# Mutations in an antibody Fv modelled against ThiS

The target was thiamine biosynthesis protein ThiS from Pseudomonadota.

Target sequence: MSDFITITLNGEHFSTAAQTTLSSLVEQLGMAQGRIAIERNREIVPRSEHAATALENGDVIEIVHAIGGG

Starting Fv, numbered sequentially along each chain: VH: QVQLVQSGAEVKETGESLNISCKVSGNSNYKYWISWVRQMPGNGLEWMGRILLFIRYINYRPSFQGHVTISADKSTSTAYLQWRSLKASDTAMYYCARQEVPLFPSPPVHNILDIWGQGTMVTVSS VL: EIVMTQSPLTLPVTPGAPASISCRSSQSVLDDNGNISLDWYLQKPGQSPQLLIYLASNRASGVPDRFSGSGSGTDFTLKISRVEAEDVGVYYCMQNLEIADFGQGTRLEIK

All structures and binding effects described here are model predictions, and experiments might show something different.

## 1. VH K31V, R50T and Y57M

With VH K31V, R50T and Y57M together, the variant ranked far lower than the starting design. In CDR-H2, Arg50 had hydrogen-bonded to the backbone of target Gly30, whereas the much shorter threonine made no stable contact. Val31 still lay against target Phe14, and Met57 covered the same target residues as the tyrosine: Met31, Ile63, Val64 and His65. CDR-H3 also lost contact with target Ser24 and Glu27. The missing arginine bond was a plausible cause, although the three mutations could not be separated.

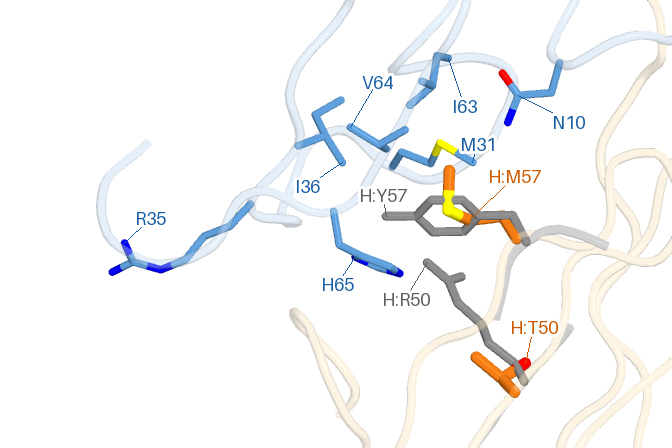
VH Y57M and R50T near target Met31, Ile63, Val64 and His65, with old side chains in gray, new ones in orange and target residues in blue. Here and below, any dashes link polar atoms that lie close in one sampled model; the description keeps to bonds found in a majority of the models.

## 2. VH R50Y

VH R50Y decreased predicted affinity sharply. The complex could no longer be modelled with confidence, so the tyrosine's contacts were unknown. A rigid phenol probably could not reach the backbone of target Gly30 as the long, flexible arginine had.

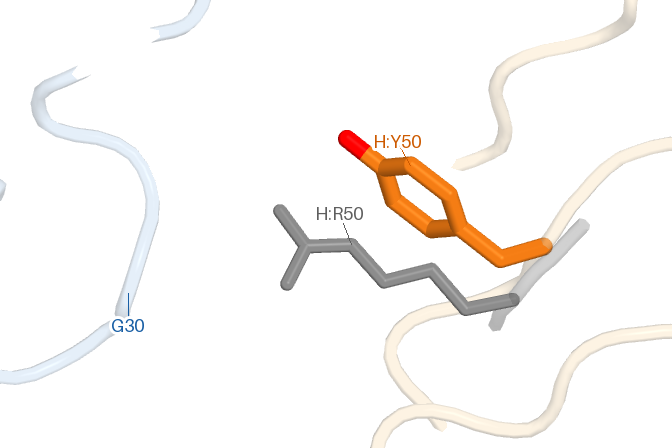
VH R50Y beside target Gly30.

## 3. VH P102L

The VH P102L variant ranked far lower. In CDR-H3, Pro102 had rested against Gln28 of the target helix and hydrogen-bonded to it through the backbone. Leucine only grazed that glutamine, and the neighbouring backbone bond from VH Leu103 also disappeared. New contacts with target Phe14, Glu27 and Leu29 did not compensate. Proline restricts the backbone and may have held the loop in shape for both bonds.

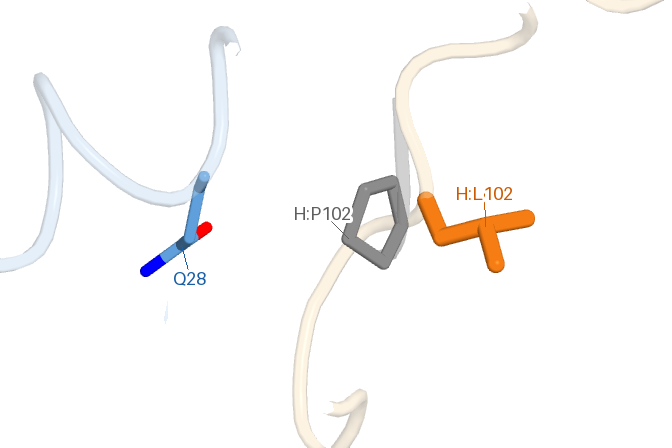
VH P102L beside target Gln28.

## 4. VL E98A

VL E98A left predicted affinity essentially unchanged and was not kept. In CDR-L3, the glutamate had touched target Gly34, while alanine touched the adjacent Gln33. The carboxylate therefore seemed dispensable in this design.

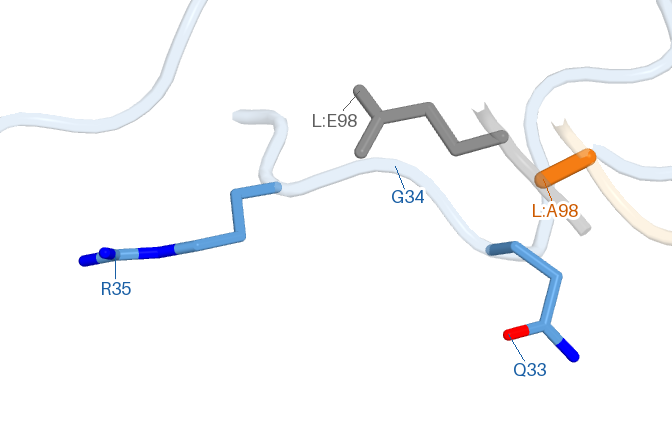
VL E98A near target Gln33, Gly34 and Arg35.

## 5. VH P102R

Predicted affinity decreased steeply with VH P102R. Arginine made no lasting contact, and the backbone bonds from VH positions 102 and 103 to target Gln28 were again lost. CDR-H2 also lost contact with target Glu12 and Ile63. That hydrophobic and charged replacements fared alike suggested that the proline's shape was what mattered.

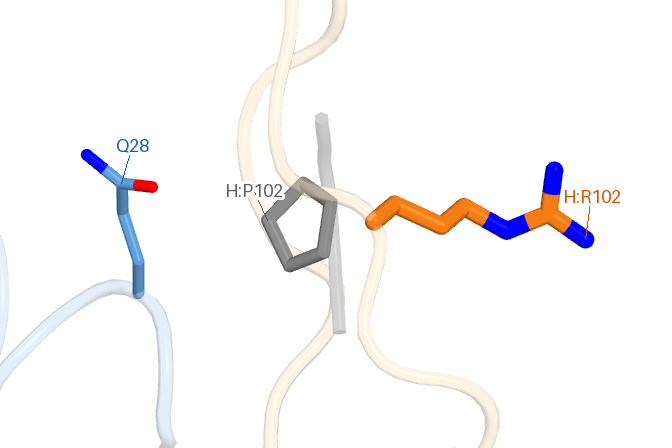
VH P102R beside target Gln28.

## 6. VH Y57L, VH N111D and VL L97H

Combining VH Y57L, VH N111D and VL L97H gave a variant that ranked far lower. No reliable binding arrangement emerged. Previously, VH Tyr57 had covered target Met31 and Ile63 to His65, VH Asn111 had hydrogen-bonded to the backbone of target Gly30, and VL Leu97 had touched target Gln33. Aspartate lacks asparagine's amide donor, and leucine lacks tyrosine's flat ring, but no single mutation could be blamed.

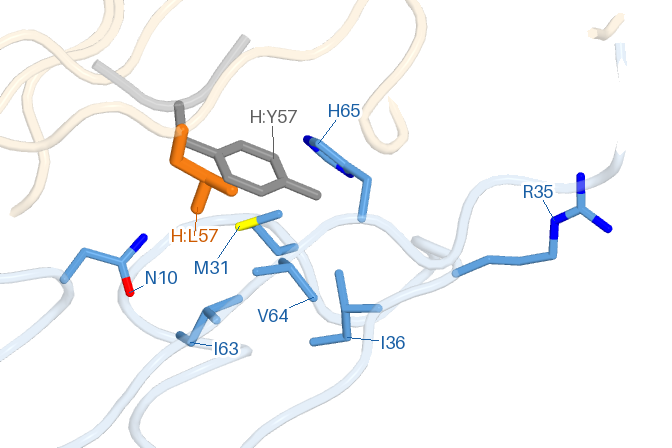
VH Y57L near target Met31, Ile63, Val64 and His65.

## 7. VH L52V

VH L52V caused a large decrease in predicted affinity. Leu52 had made only marginal contact with target Leu29, yet with valine the placement of the Fv became uncertain. So slight a contact did not explain the result. The shorter, β-branched side chain may have disturbed the packing of CDR-H2 itself.

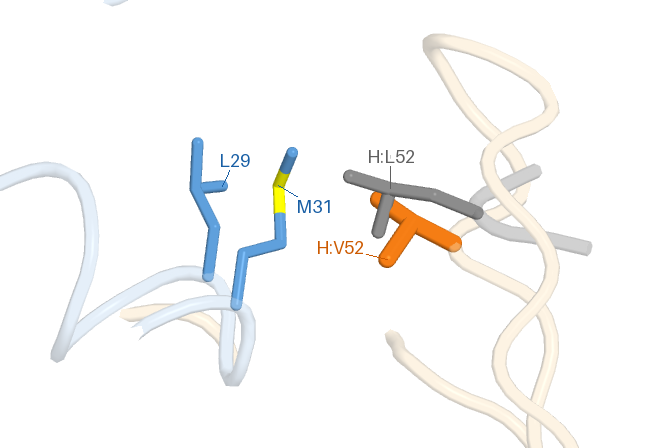
VH L52V near target Leu29 and Met31.

## 8. VH Q99S

With VH Q99S, the variant ranked higher and became the best design so far. Gln99, at the base of CDR-H3, had only brushed target Gly30, and serine made no persistent contact. The changes appeared around target Gln33, which gained a hydrogen bond from VL Asp32 and a contact with VL Glu98 while slipping away from VL Asp31. The smaller residue may have let the loops settle differently. Subsequent variants carried Q99S.

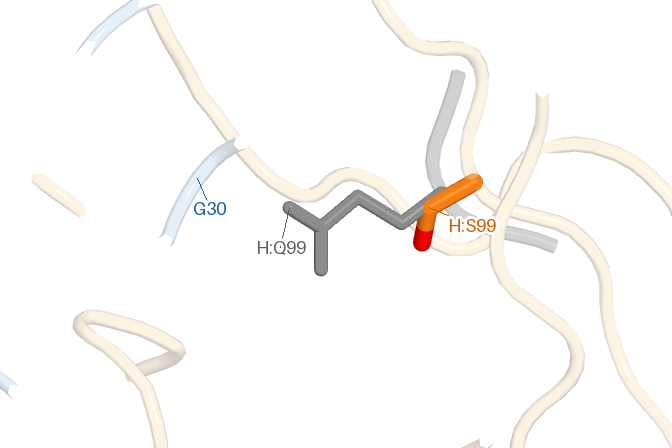
VH Q99S beside target Gly30.

## 9. VL E98R

VL E98R ranked lower than the best design so far. In the Q99S background, Glu98 had touched target Gln33 and hydrogen-bonded to the backbone of Gly34. Arginine touched both residues but lacked that bond. Because alanine had been tolerated earlier, the added bulk or a positive charge near target Arg35 may have mattered more than losing the glutamate.

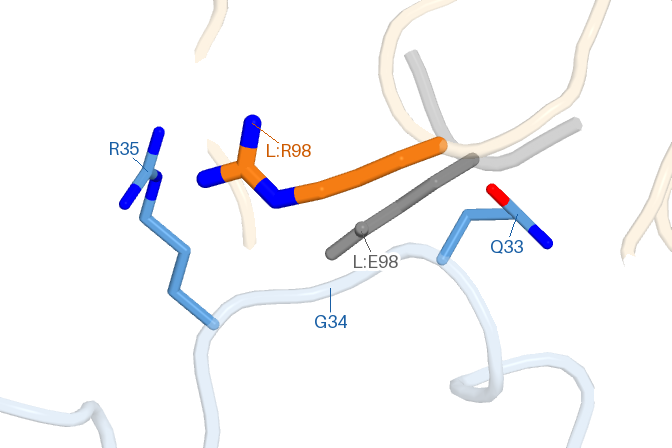
VL E98R near target Gln33, Gly34 and Arg35.

## 10. VH F54L, V101L and F104Y

Predicted affinity decreased when VH F54L, V101L and F104Y were introduced together. Leu54 kept the contact with target Phe14 but lost Leu9, and Leu101 kept target Leu29 but lost Gln28. Tyr104 lay against target Ala17 and Gln28, whereas the phenylalanine had met Phe4. The backbone bond from VH Pro102 to target Gln28 vanished, as did contacts with target Glu12. A displaced CDR-H3 was a possible explanation, though the individual effects were unresolved.

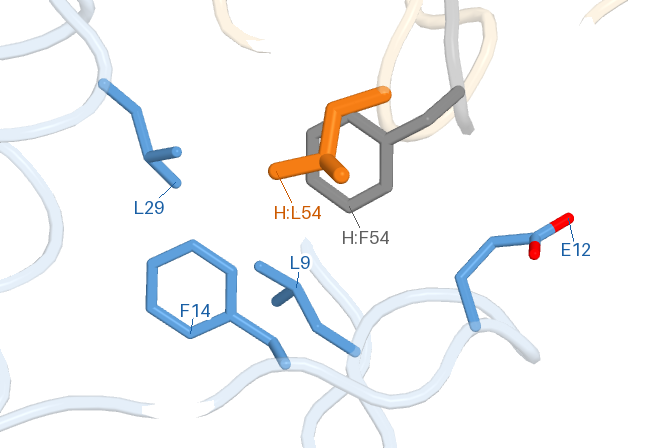
VH F54L near target Leu9, Glu12, Phe14 and Leu29.

## 11. VH P105T

The VH P105T variant ranked far lower. Pro105 had nestled against target Thr20, Ser24 and Gln28, while threonine scarcely reached Ser24 and Glu27. Farther away, VH Tyr57 and Ile58 lost their hydrogen bonds to target His65, and added VL contacts with target Gln33 did not make up the difference. This proline probably provided both a compact nonpolar surface and loop rigidity.

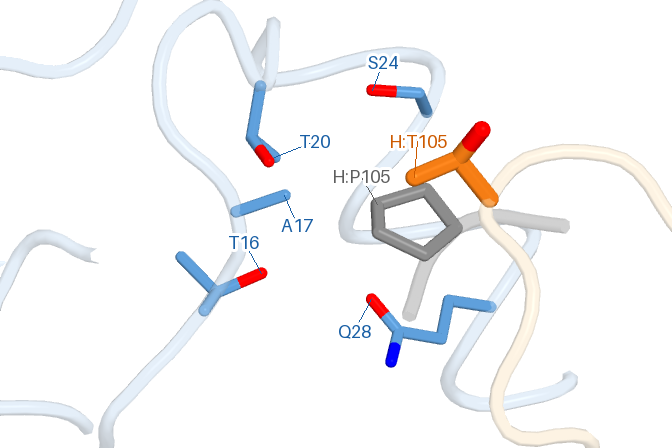
VH P105T near target Thr20, Ser24, Glu27 and Gln28.

## 12. VL N33H

VL N33H made no appreciable difference to the ranking and was not adopted. Like asparagine, histidine hydrogen-bonded from CDR-L1 to target Glu27, and it also packed against that residue. Either donor appeared to suit the carboxylate.

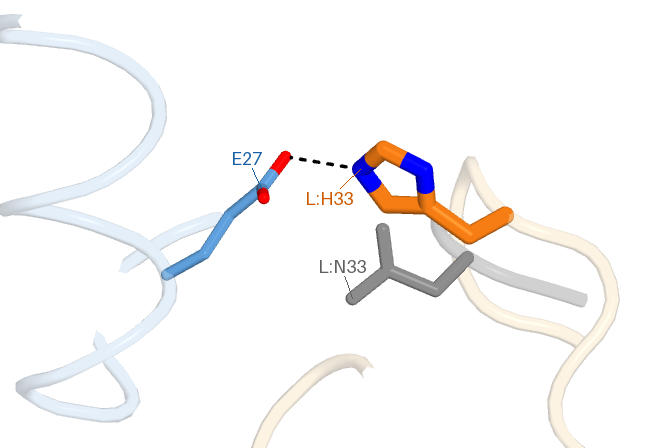
VL N33H beside target Glu27.

## 13. VH F54L, VH Y57F and VL L30A

Together, VH F54L, VH Y57F and VL L30A increased predicted affinity. Phe57 gave up the tyrosine's hydrogen bond to target His65 but still covered Met31 and Ile63 to His65, a largely nonpolar patch well suited to a phenyl ring. Leu54 stayed on target Phe14 and exchanged Leu9 for Glu12. VL position 30 had no regular target contact before or after. In CDR-H3, Pro102 gained packing against target Gln28, and Leu103 against target Phe4.

No one mutation could be credited, and F54L had also appeared in the lower-ranking variant 10. All three were carried forward with Q99S as the best design so far.

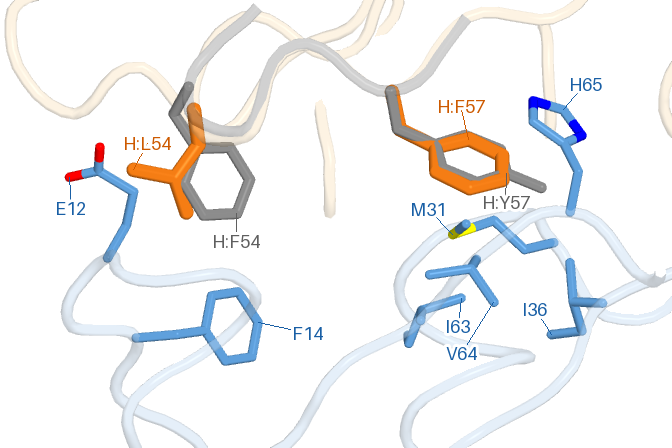
VH Y57F and F54L near target Glu12, Phe14, Met31, Ile63, Val64 and His65.

## 14. VL D31N

With VL D31N, the variant ranked about level with the best design so far and was not kept. Asp31 had hardly touched target Gln33. Asparagine hydrogen-bonded to target Glu27, but VL Asn33 lost its own bond to that residue, so one donor seemingly replaced another. VH His110 gained contact with target Gly30, while VH Leu103 left target Phe4.

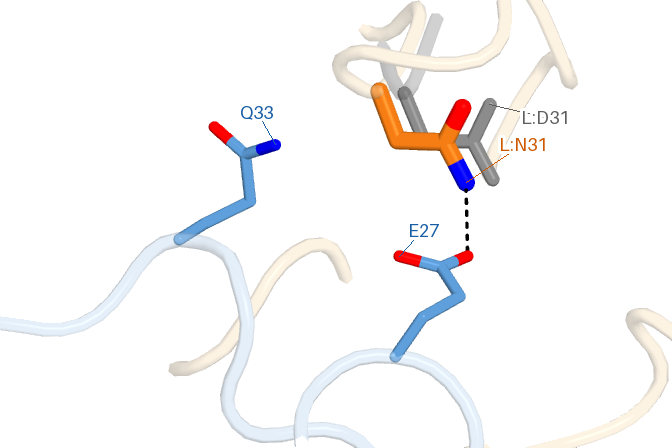
VL D31N near target Glu27 and Gln33.

## 15. VH W33F

A large decrease in predicted affinity followed VH W33F. In CDR-H1, Trp33 had hydrogen-bonded to the backbone of target Leu29 and packed against Met31. With phenylalanine, no dependable model of the complex was obtained. The smaller ring has no indole NH, which suggested that aromatic character alone was insufficient.

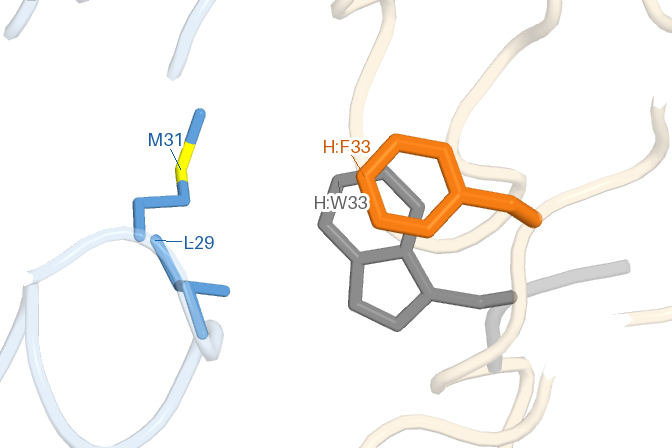
VH W33F near target Leu29 and Met31.

## 16. VH V101I

Predicted affinity stayed about the same with VH V101I, and valine was retained. Both β-branched side chains lay against target Gln28 and Leu29. The extra carbon reached no new partner, and VH Leu103 lost contact with target Phe4.

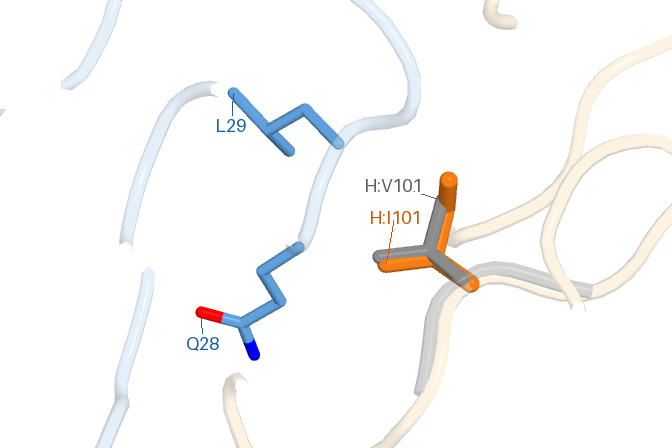
VH V101I near target Gln28 and Leu29.

## 17. VL D31E

VL D31E ranked similarly to the best design so far and was not carried forward. The longer glutamate packed against target Gln33, which aspartate had only skimmed. However, VL Glu98 lost both its contact with that glutamine and its bond to the target Gly34 backbone, and these changes may have cancelled out.

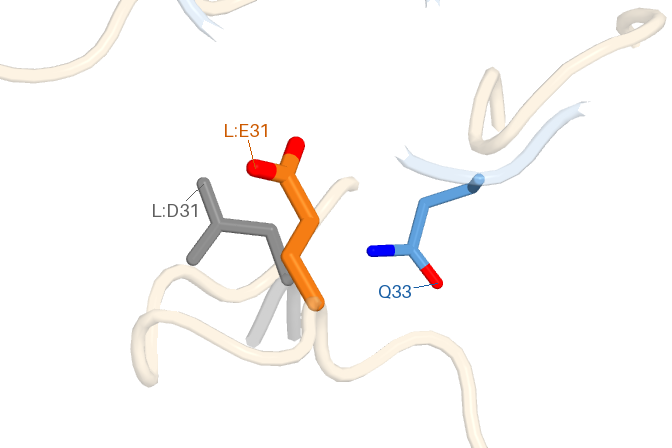
VL D31E beside target Gln33.

## The final design and what the predictions favored

Variant 13 was the best design overall, carrying VH F54L, Y57F and Q99S with VL L30A. It ranked higher than the starting design, and its interface was modelled with confidence.

Final sequence: VH: QVQLVQSGAEVKETGESLNISCKVSGNSNYKYWISWVRQMPGNGLEWMGRILLLIRFINYRPSFQGHVTISADKSTSTAYLQWRSLKASDTAMYYCARSEVPLFPSPPVHNILDIWGQGTMVTVSS VL: EIVMTQSPLTLPVTPGAPASISCRSSQSVADDNGNISLDWYLQKPGQSPQLLIYLASNRASGVPDRFSGSGSGTDFTLKISRVEAEDVGVYYCMQNLEIADFGQGTRLEIK

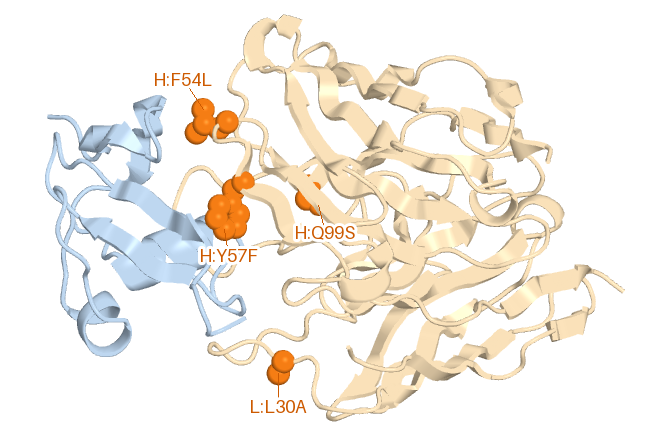
The whole final complex, with the target in pale blue, the Fv in pale orange and the side chains that differ from the start as orange spheres.

The predictions favored a binder that gripped the end of the target helix and the following loop, from Gln28 to Met31. This called for long or bulky hydrogen-bond donors, with VH Trp33 and Arg50 reaching the backbone of target Leu29 and Gly30. It also called for prolines at VH 102 and 105, which appeared to hold CDR-H3 against target Gln28, with valine or isoleucine at VH 101.

On the target strands, the best design used nonpolar side chains: VH Phe57 over Ile63 to His65, VH Leu54 and Ile55 across Leu9, Glu12 and Phe14, and VH Leu103 and Phe104 against Phe4. The evidence for positions 54 and 57 came only from combined mutations. Behind the interface, leucine was preferred to valine at VH 52, and serine to glutamine at VH 99.

The VL contacts around target Glu27, Gln33 and Gly34 tolerated several substitutions without a predicted gain. The predictions argued against arginine at VL 98 and, more strongly, against replacing VH Trp33, Arg50, Leu52 or either of those CDR-H3 prolines.